# Shaping an antibody against a putative pre-16S rRNA nuclease

The target is a putative pre-16S rRNA nuclease from Gammaproteobacteria: MSGTYLGFDYGDQRTGVAVGDDITGQARALTTIATGDWAALDRLLQQWRPAALIVGLPLDEDGNEQRITHAARAFAQDLRARQSAPVHEADERYSSRAADDVLRNARASGQMTRRVRKGDRDSHAAQVILAQWLGGA

The starting antibody Fv, with heavy (HC) and light (LC) chains each numbered sequentially: VH: EVQLVQSGAEVKKPGSSVKVSCKASGGTFSDLVISWVRQAPGQGLEWMGVIVPPLGNTNYAQKFQGRVTITADESTSTAYMELSSLRSEDTAVYYCARHDYDGTWYQYWGQGTLVTVSS VL: NFMLTQPHSVSESPGKTVTISCTRSSGSIGSDKVQWYQQRPGSAPTTVIYEDNKRPSGVPDRFSGSIDSSSNSASLTISGLKTEDEADYYCQSRLGRKGVQVFGGGTKLTVL

All structures and outcomes here are computed predictions, not laboratory measurements.

## The second HC loop and third LC loop

Q: What does arginine in place of HC Leu55 do?

A: It is predicted to be harmful, so the starting design remains the reference, the best so far. Leucine rests against target Gly20, Asp21 and Trp48, and its backbone hydrogen-bonds to target Arg28. The candidate has no reliable pose; a long, charged side chain may suit this partly greasy patch poorly.

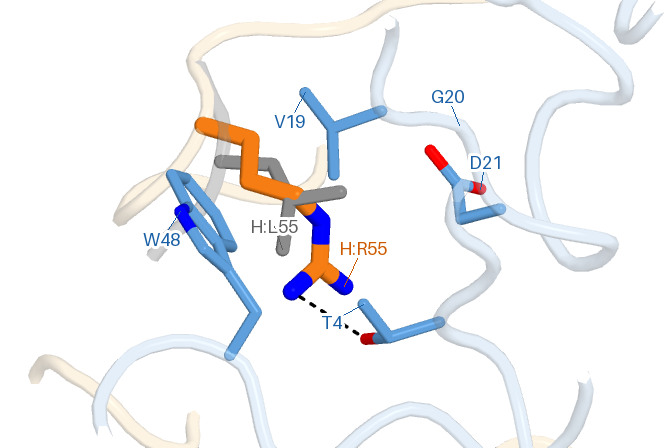
Arginine (orange) in place of HC Leu55 (gray), with target Thr4, Val19, Gly20, Asp21 and Trp48 in blue. Dashes in these pictures mark polar contacts in a single prediction; some don't hold up in repeat predictions, and the text doesn't count them.

Q: How does lysine in place of LC Arg97 fare?

A: It is predicted to be harmless, but brings no gain and is not kept. Arginine touches target Asp22, Trp133, Leu134 and Ala137, hydrogen-bonding to the backbones of the middle two. Lysine retains only the Asp22 contact, suggesting that the others are dispensable.

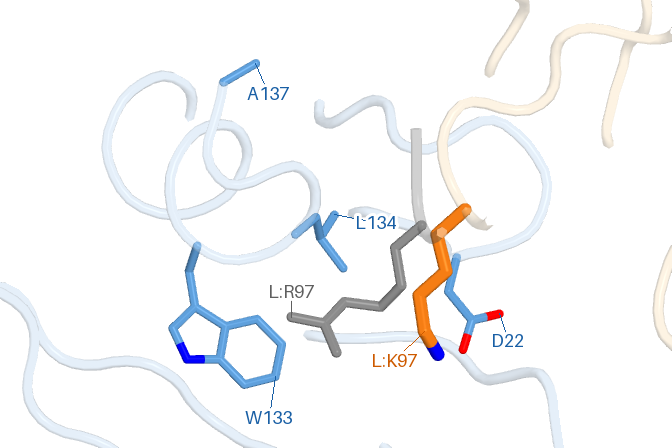
Lysine in place of LC Arg97, with target Asp22, Trp133, Leu134 and Ala137.

Q: What about tyrosine in place of HC Asn59?

A: This substitution is predicted to be harmful. Asparagine sits against target Thr24 and hydrogen-bonds to its backbone. With tyrosine the antibody cannot be placed confidently, perhaps because the ring needs too much room.

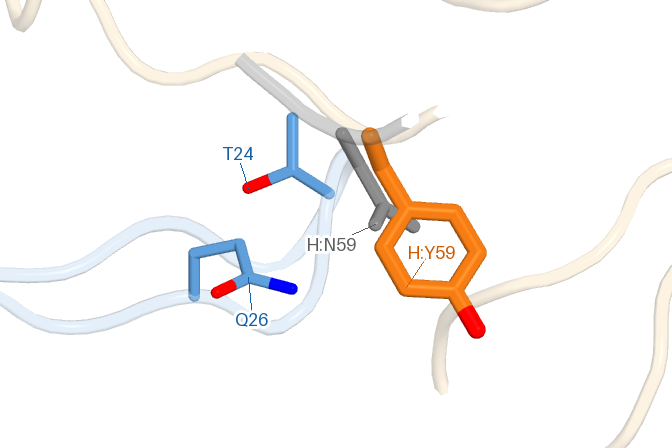
Tyrosine in place of HC Asn59, with target Thr24 and Gln26.

Q: What follows from leucine in place of HC Asn57?

A: It is predicted to be helpful, and this candidate becomes the reference. Asparagine hydrogen-bonds to target Asp21 and touches Thr24. Leucine gives up that bond but lies across target Gly20, Thr24, Gln26, Ala27 and Arg28. Broader nonpolar contact with these strands probably outweighs the lost bond.

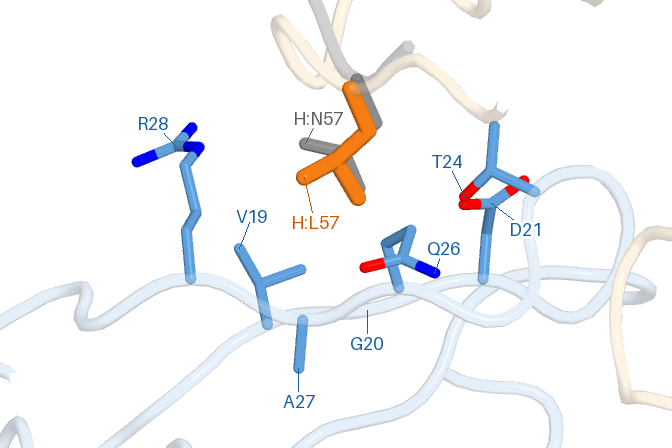
Leucine in place of HC Asn57, with target Gly20, Asp21, Thr24 and Gln26 through Arg28.

Q: What does valine in place of LC Arg97 do?

A: Valine is predicted to be harmful. Arginine's contacts with target Asp22, Trp133, Leu134 and Ala137 give way to a backbone-to-backbone hydrogen bond with target Gly25, and LC Arg94 loses its salt bridge to target Asp22. Since lysine is tolerated, length and positive charge seem to matter.

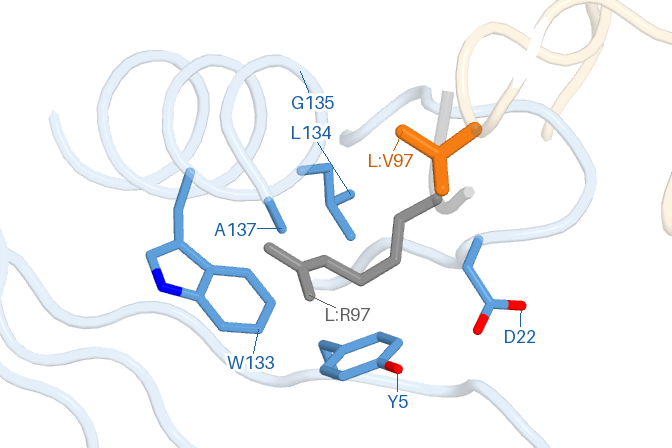
Valine in place of LC Arg97, with target Asp22, Trp133, Leu134 and Ala137.

Q: How about glutamine in place of LC Arg94?

A: The change is predicted to be harmful. The salt bridge to target Asp22 is replaced by a hydrogen bond to that residue's backbone, and HC Asp102 loses its hydrogen bond to target Ser2. A neutral amide apparently cannot stand in for the positive charge.

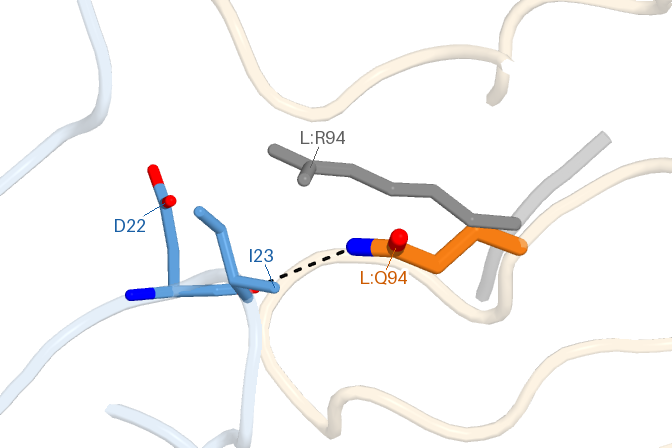
Glutamine in place of LC Arg94, with target Asp22 and Ile23.

## The HC loops around target Ile23

Q: What happens with leucine in place of HC Val33, in the first loop?

A: It is predicted to be harmful. Both residues lean on target Ile23, so the contacts leave the difference unexplained.

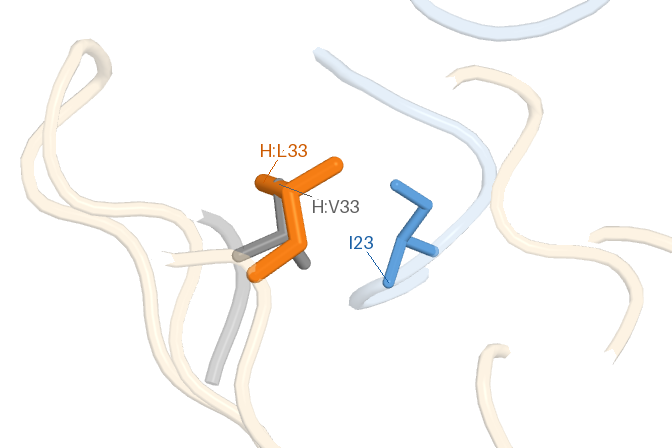
Leucine in place of HC Val33, with target Ile23.

Q: How does isoleucine in place of HC Pro53, in the second loop, fare?

A: Isoleucine is predicted to be helpful and joins the reference. Neither residue touches the target consistently, but neighboring HC Val52 gains contact with target Asp21. The benefit may be indirect, with the loop settling differently without proline's rigid ring.

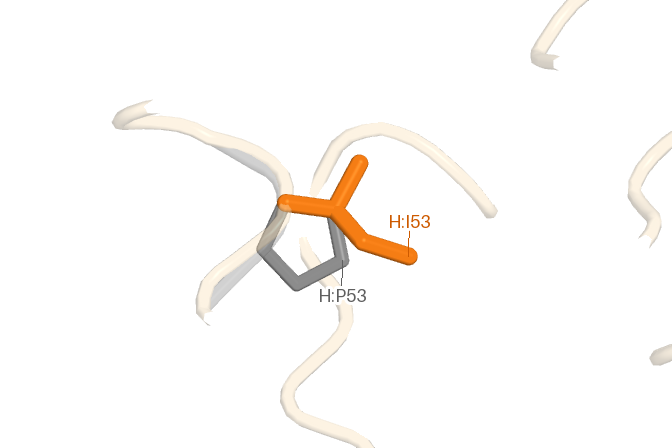
Isoleucine in place of HC Pro53, with no target residue near enough to show.

Q: What does glutamine in place of HC Val50 do?

A: This substitution is predicted to be harmful. Valine's packing against target Ile23 and Thr24 is exchanged for a hydrogen bond to the Ile23 backbone. HC Leu55 and Tyr101 gain contacts, but HC Leu57 leaves target Thr24, and HC Asn59 loses its hydrogen bonds to target Thr24 and Gln26. The longer, polar side chain seems to unsettle its neighbors.

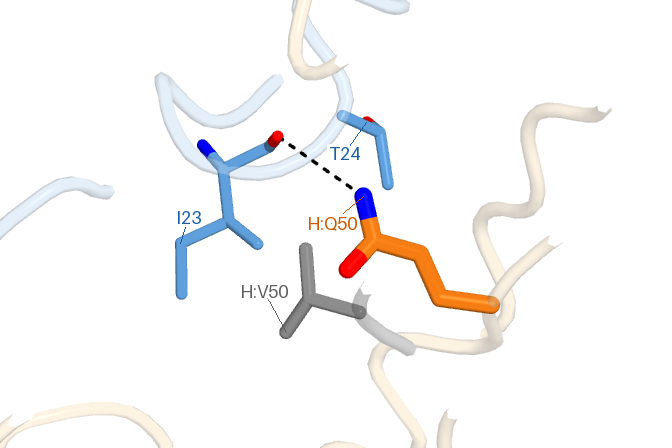
Glutamine in place of HC Val50, with target Ile23 and Thr24.

Q: What about methionine in place of HC Gly103, in the third loop?

A: Predicted to be helpful, it is carried into the reference. Glycine only grazes target Ile23, and methionine makes no lasting contact. However, HC Tyr101 now hydrogen-bonds to target Thr4 and lies against target Asp21 and Ile23, while HC Val50 loses touch with that isoleucine. Methionine may act by repositioning its loop.

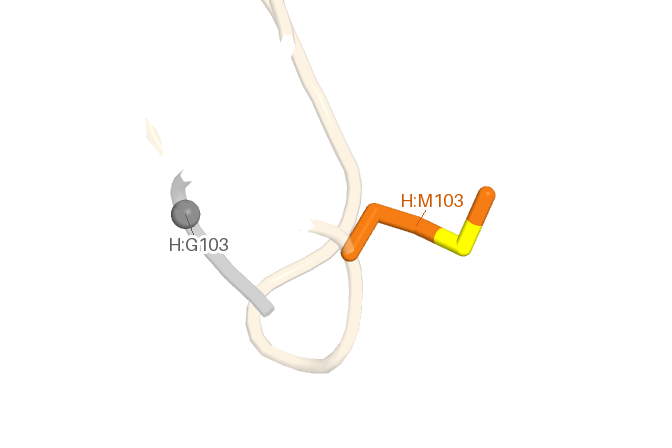
Methionine in place of HC Gly103, with the old binder overlaid on the new pose and no target residue near enough to show.

## Along target Asp21 through Arg28

Q: What follows from aspartate in place of LC Arg94?

A: It is predicted to be very harmful. Arginine holds target Asp22 through packing, a salt bridge and a hydrogen bond to its backbone. Aspartate keeps no stable contact, although HC Leu55 picks up target Val19. Repulsion between like charges would explain a larger penalty than glutamine's.

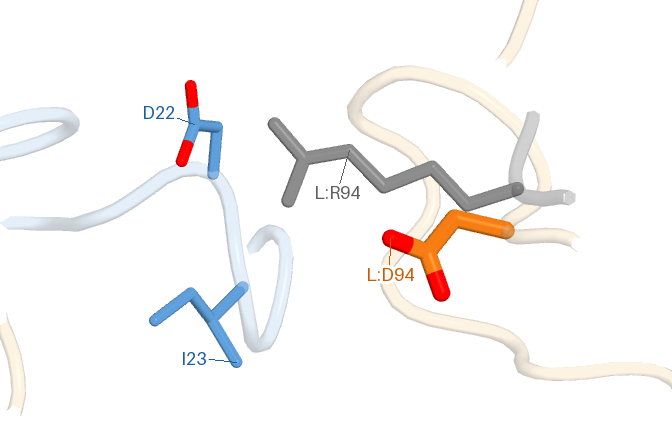
Aspartate in place of LC Arg94, with target Asp22 and Ile23.

Q: How does tyrosine in place of HC Leu57 fare?

A: Tyrosine is predicted to be severely harmful. Leucine fits among target Gly20, Thr24 and Gln26 through Arg28, whereas this candidate yields no trustworthy pose. The site probably cannot accommodate a large, rigid ring.

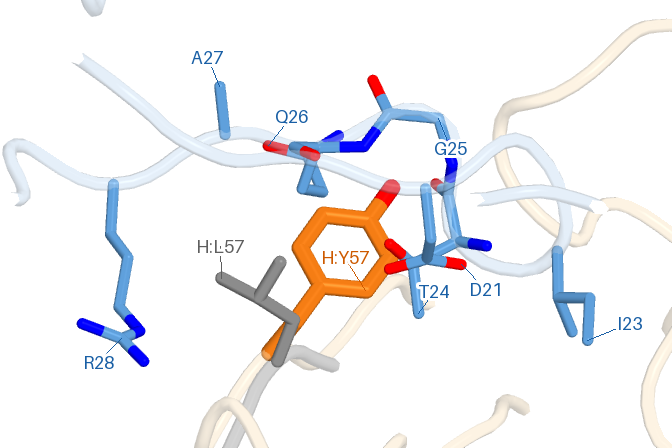
Tyrosine in place of HC Leu57, overlaid on the earlier pose, with target Asp21 and Ile23 through Arg28.

Q: What does isoleucine in place of HC Tyr101 do?

A: The substitution is predicted to be harmful. Tyrosine hydrogen-bonds to target Thr4 and covers Asp21 and Ile23, while isoleucine merely brushes target Ser2, Thr4 and Ile23. HC Asn59 also loses target Gln26, though HC Leu55 gains target Val19. Both the ring's reach and its hydroxyl may be useful.

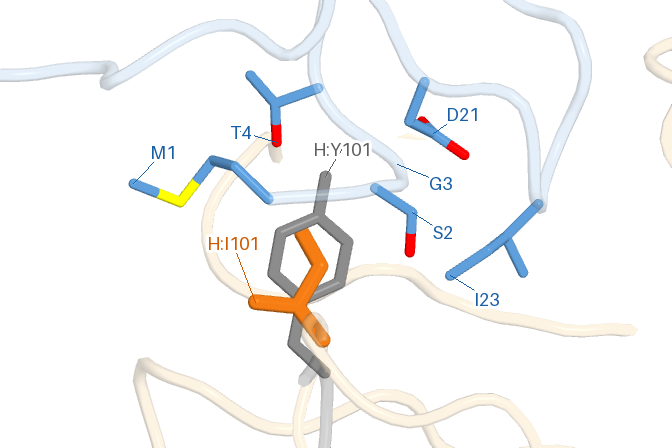
Isoleucine in place of HC Tyr101, with target Ser2, Thr4, Asp21 and Ile23.

Q: How about histidine in place of HC Asn59?

A: It is predicted to be very harmful. In this reference, asparagine touches target Thr24 and Gln26 and hydrogen-bonds to both. Histidine, like tyrosine, leaves the pose uncertain, suggesting that a compact amide fits where rings do not.

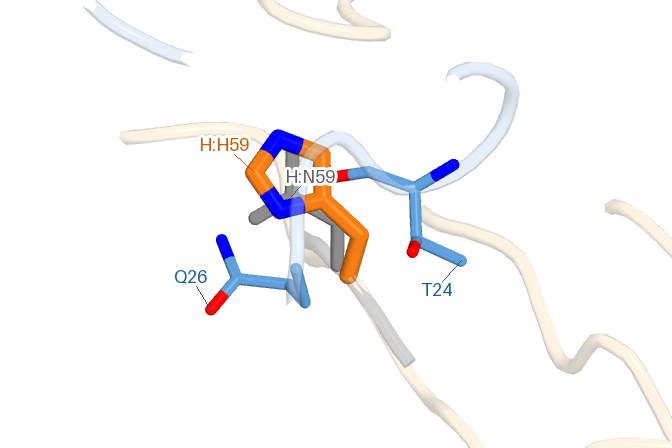
Histidine in place of HC Asn59, overlaid on the earlier pose, with target Thr24 and Gln26.

Q: What happens with phenylalanine in place of LC Gly99?

A: It is predicted to be harmless, without benefit, so the reference stands. Glycine skims target Asp22 through Gly25; phenylalanine presses against that stretch and target Leu134, and HC Val50 regains target Ile23. Losses may cancel these gains: LC Arg94's salt bridge, LC Arg97's contact with target Asp22, and HC Asn59's packing against target Gln26.

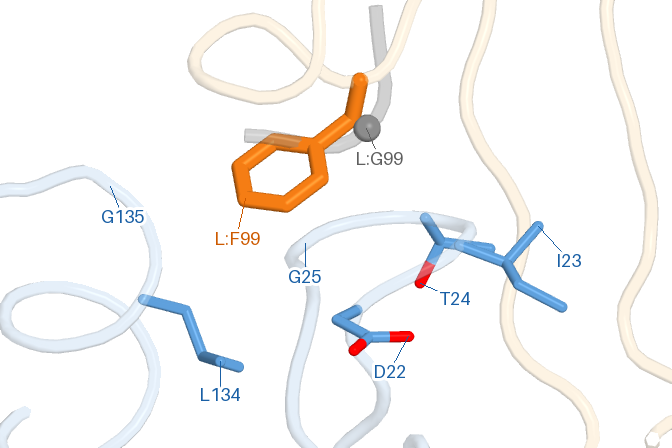
Phenylalanine in place of LC Gly99, with target Asp22 through Gly25, Leu134 and Gly135.

Q: What does asparagine in place of HC Leu57 do in the current reference?

A: Restoring the starting residue is predicted to be very harmful. Asparagine hydrogen-bonds to target Asp21 and the Gln26 backbone, but of leucine's packing partners it keeps only Thr24 and Gln26. HC Asn59 also loses target Gln26, and LC Lys98 loses target Gly135. Nonpolar coverage again seems worth more here than hydrogen bonds.

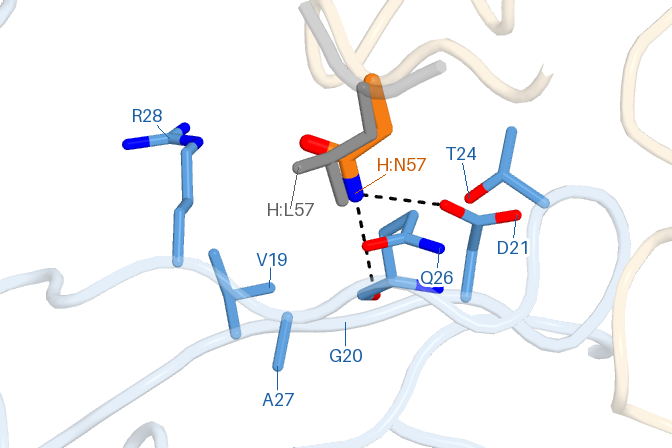
Asparagine in place of HC Leu57, with target Gly20, Asp21, Thr24 and Gln26 through Arg28.

## The whole interface

The best design carries HC Ile53, Leu57 and Met103, has a confidently modelled interface, and is predicted to be far better than the start: VH: EVQLVQSGAEVKKPGSSVKVSCKASGGTFSDLVISWVRQAPGQGLEWMGVIVIPLGLTNYAQKFQGRVTITADESTSTAYMELSSLRSEDTAVYYCARHDYDMTWYQYWGQGTLVTVSS VL: NFMLTQPHSVSESPGKTVTISCTRSSGSIGSDKVQWYQQRPGSAPTTVIYEDNKRPSGVPDRFSGSIDSSSNSASLTISGLKTEDEADYYCQSRLGRKGVQVFGGGTKLTVL

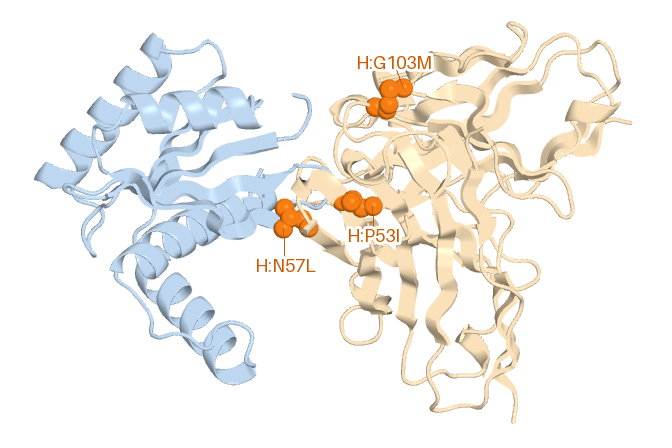
The final complex, with the target pale blue, the binder pale orange and side chains that differ from the start as orange spheres.

The predictions favor closely fitted aliphatic side chains around the target's Asp22 to Thr24 loop and its flanking strands: HC Val33, Val50, Leu55 and Leu57. They favor polar groups with specific partners: HC Asn59's amide at target Thr24 and Gln26, HC Tyr101 reaching target Thr4, and positive charges near target Asp22 from LC Arg94 and either arginine or lysine at LC position 97. HC Ile53 and Met103 appear to help indirectly, through their neighbors.

They disfavor aromatic rings at HC positions 57 and 59, polar or bulkier replacements at the aliphatic contacts, and removal of either LC positive charge, above all an acid facing target Asp22.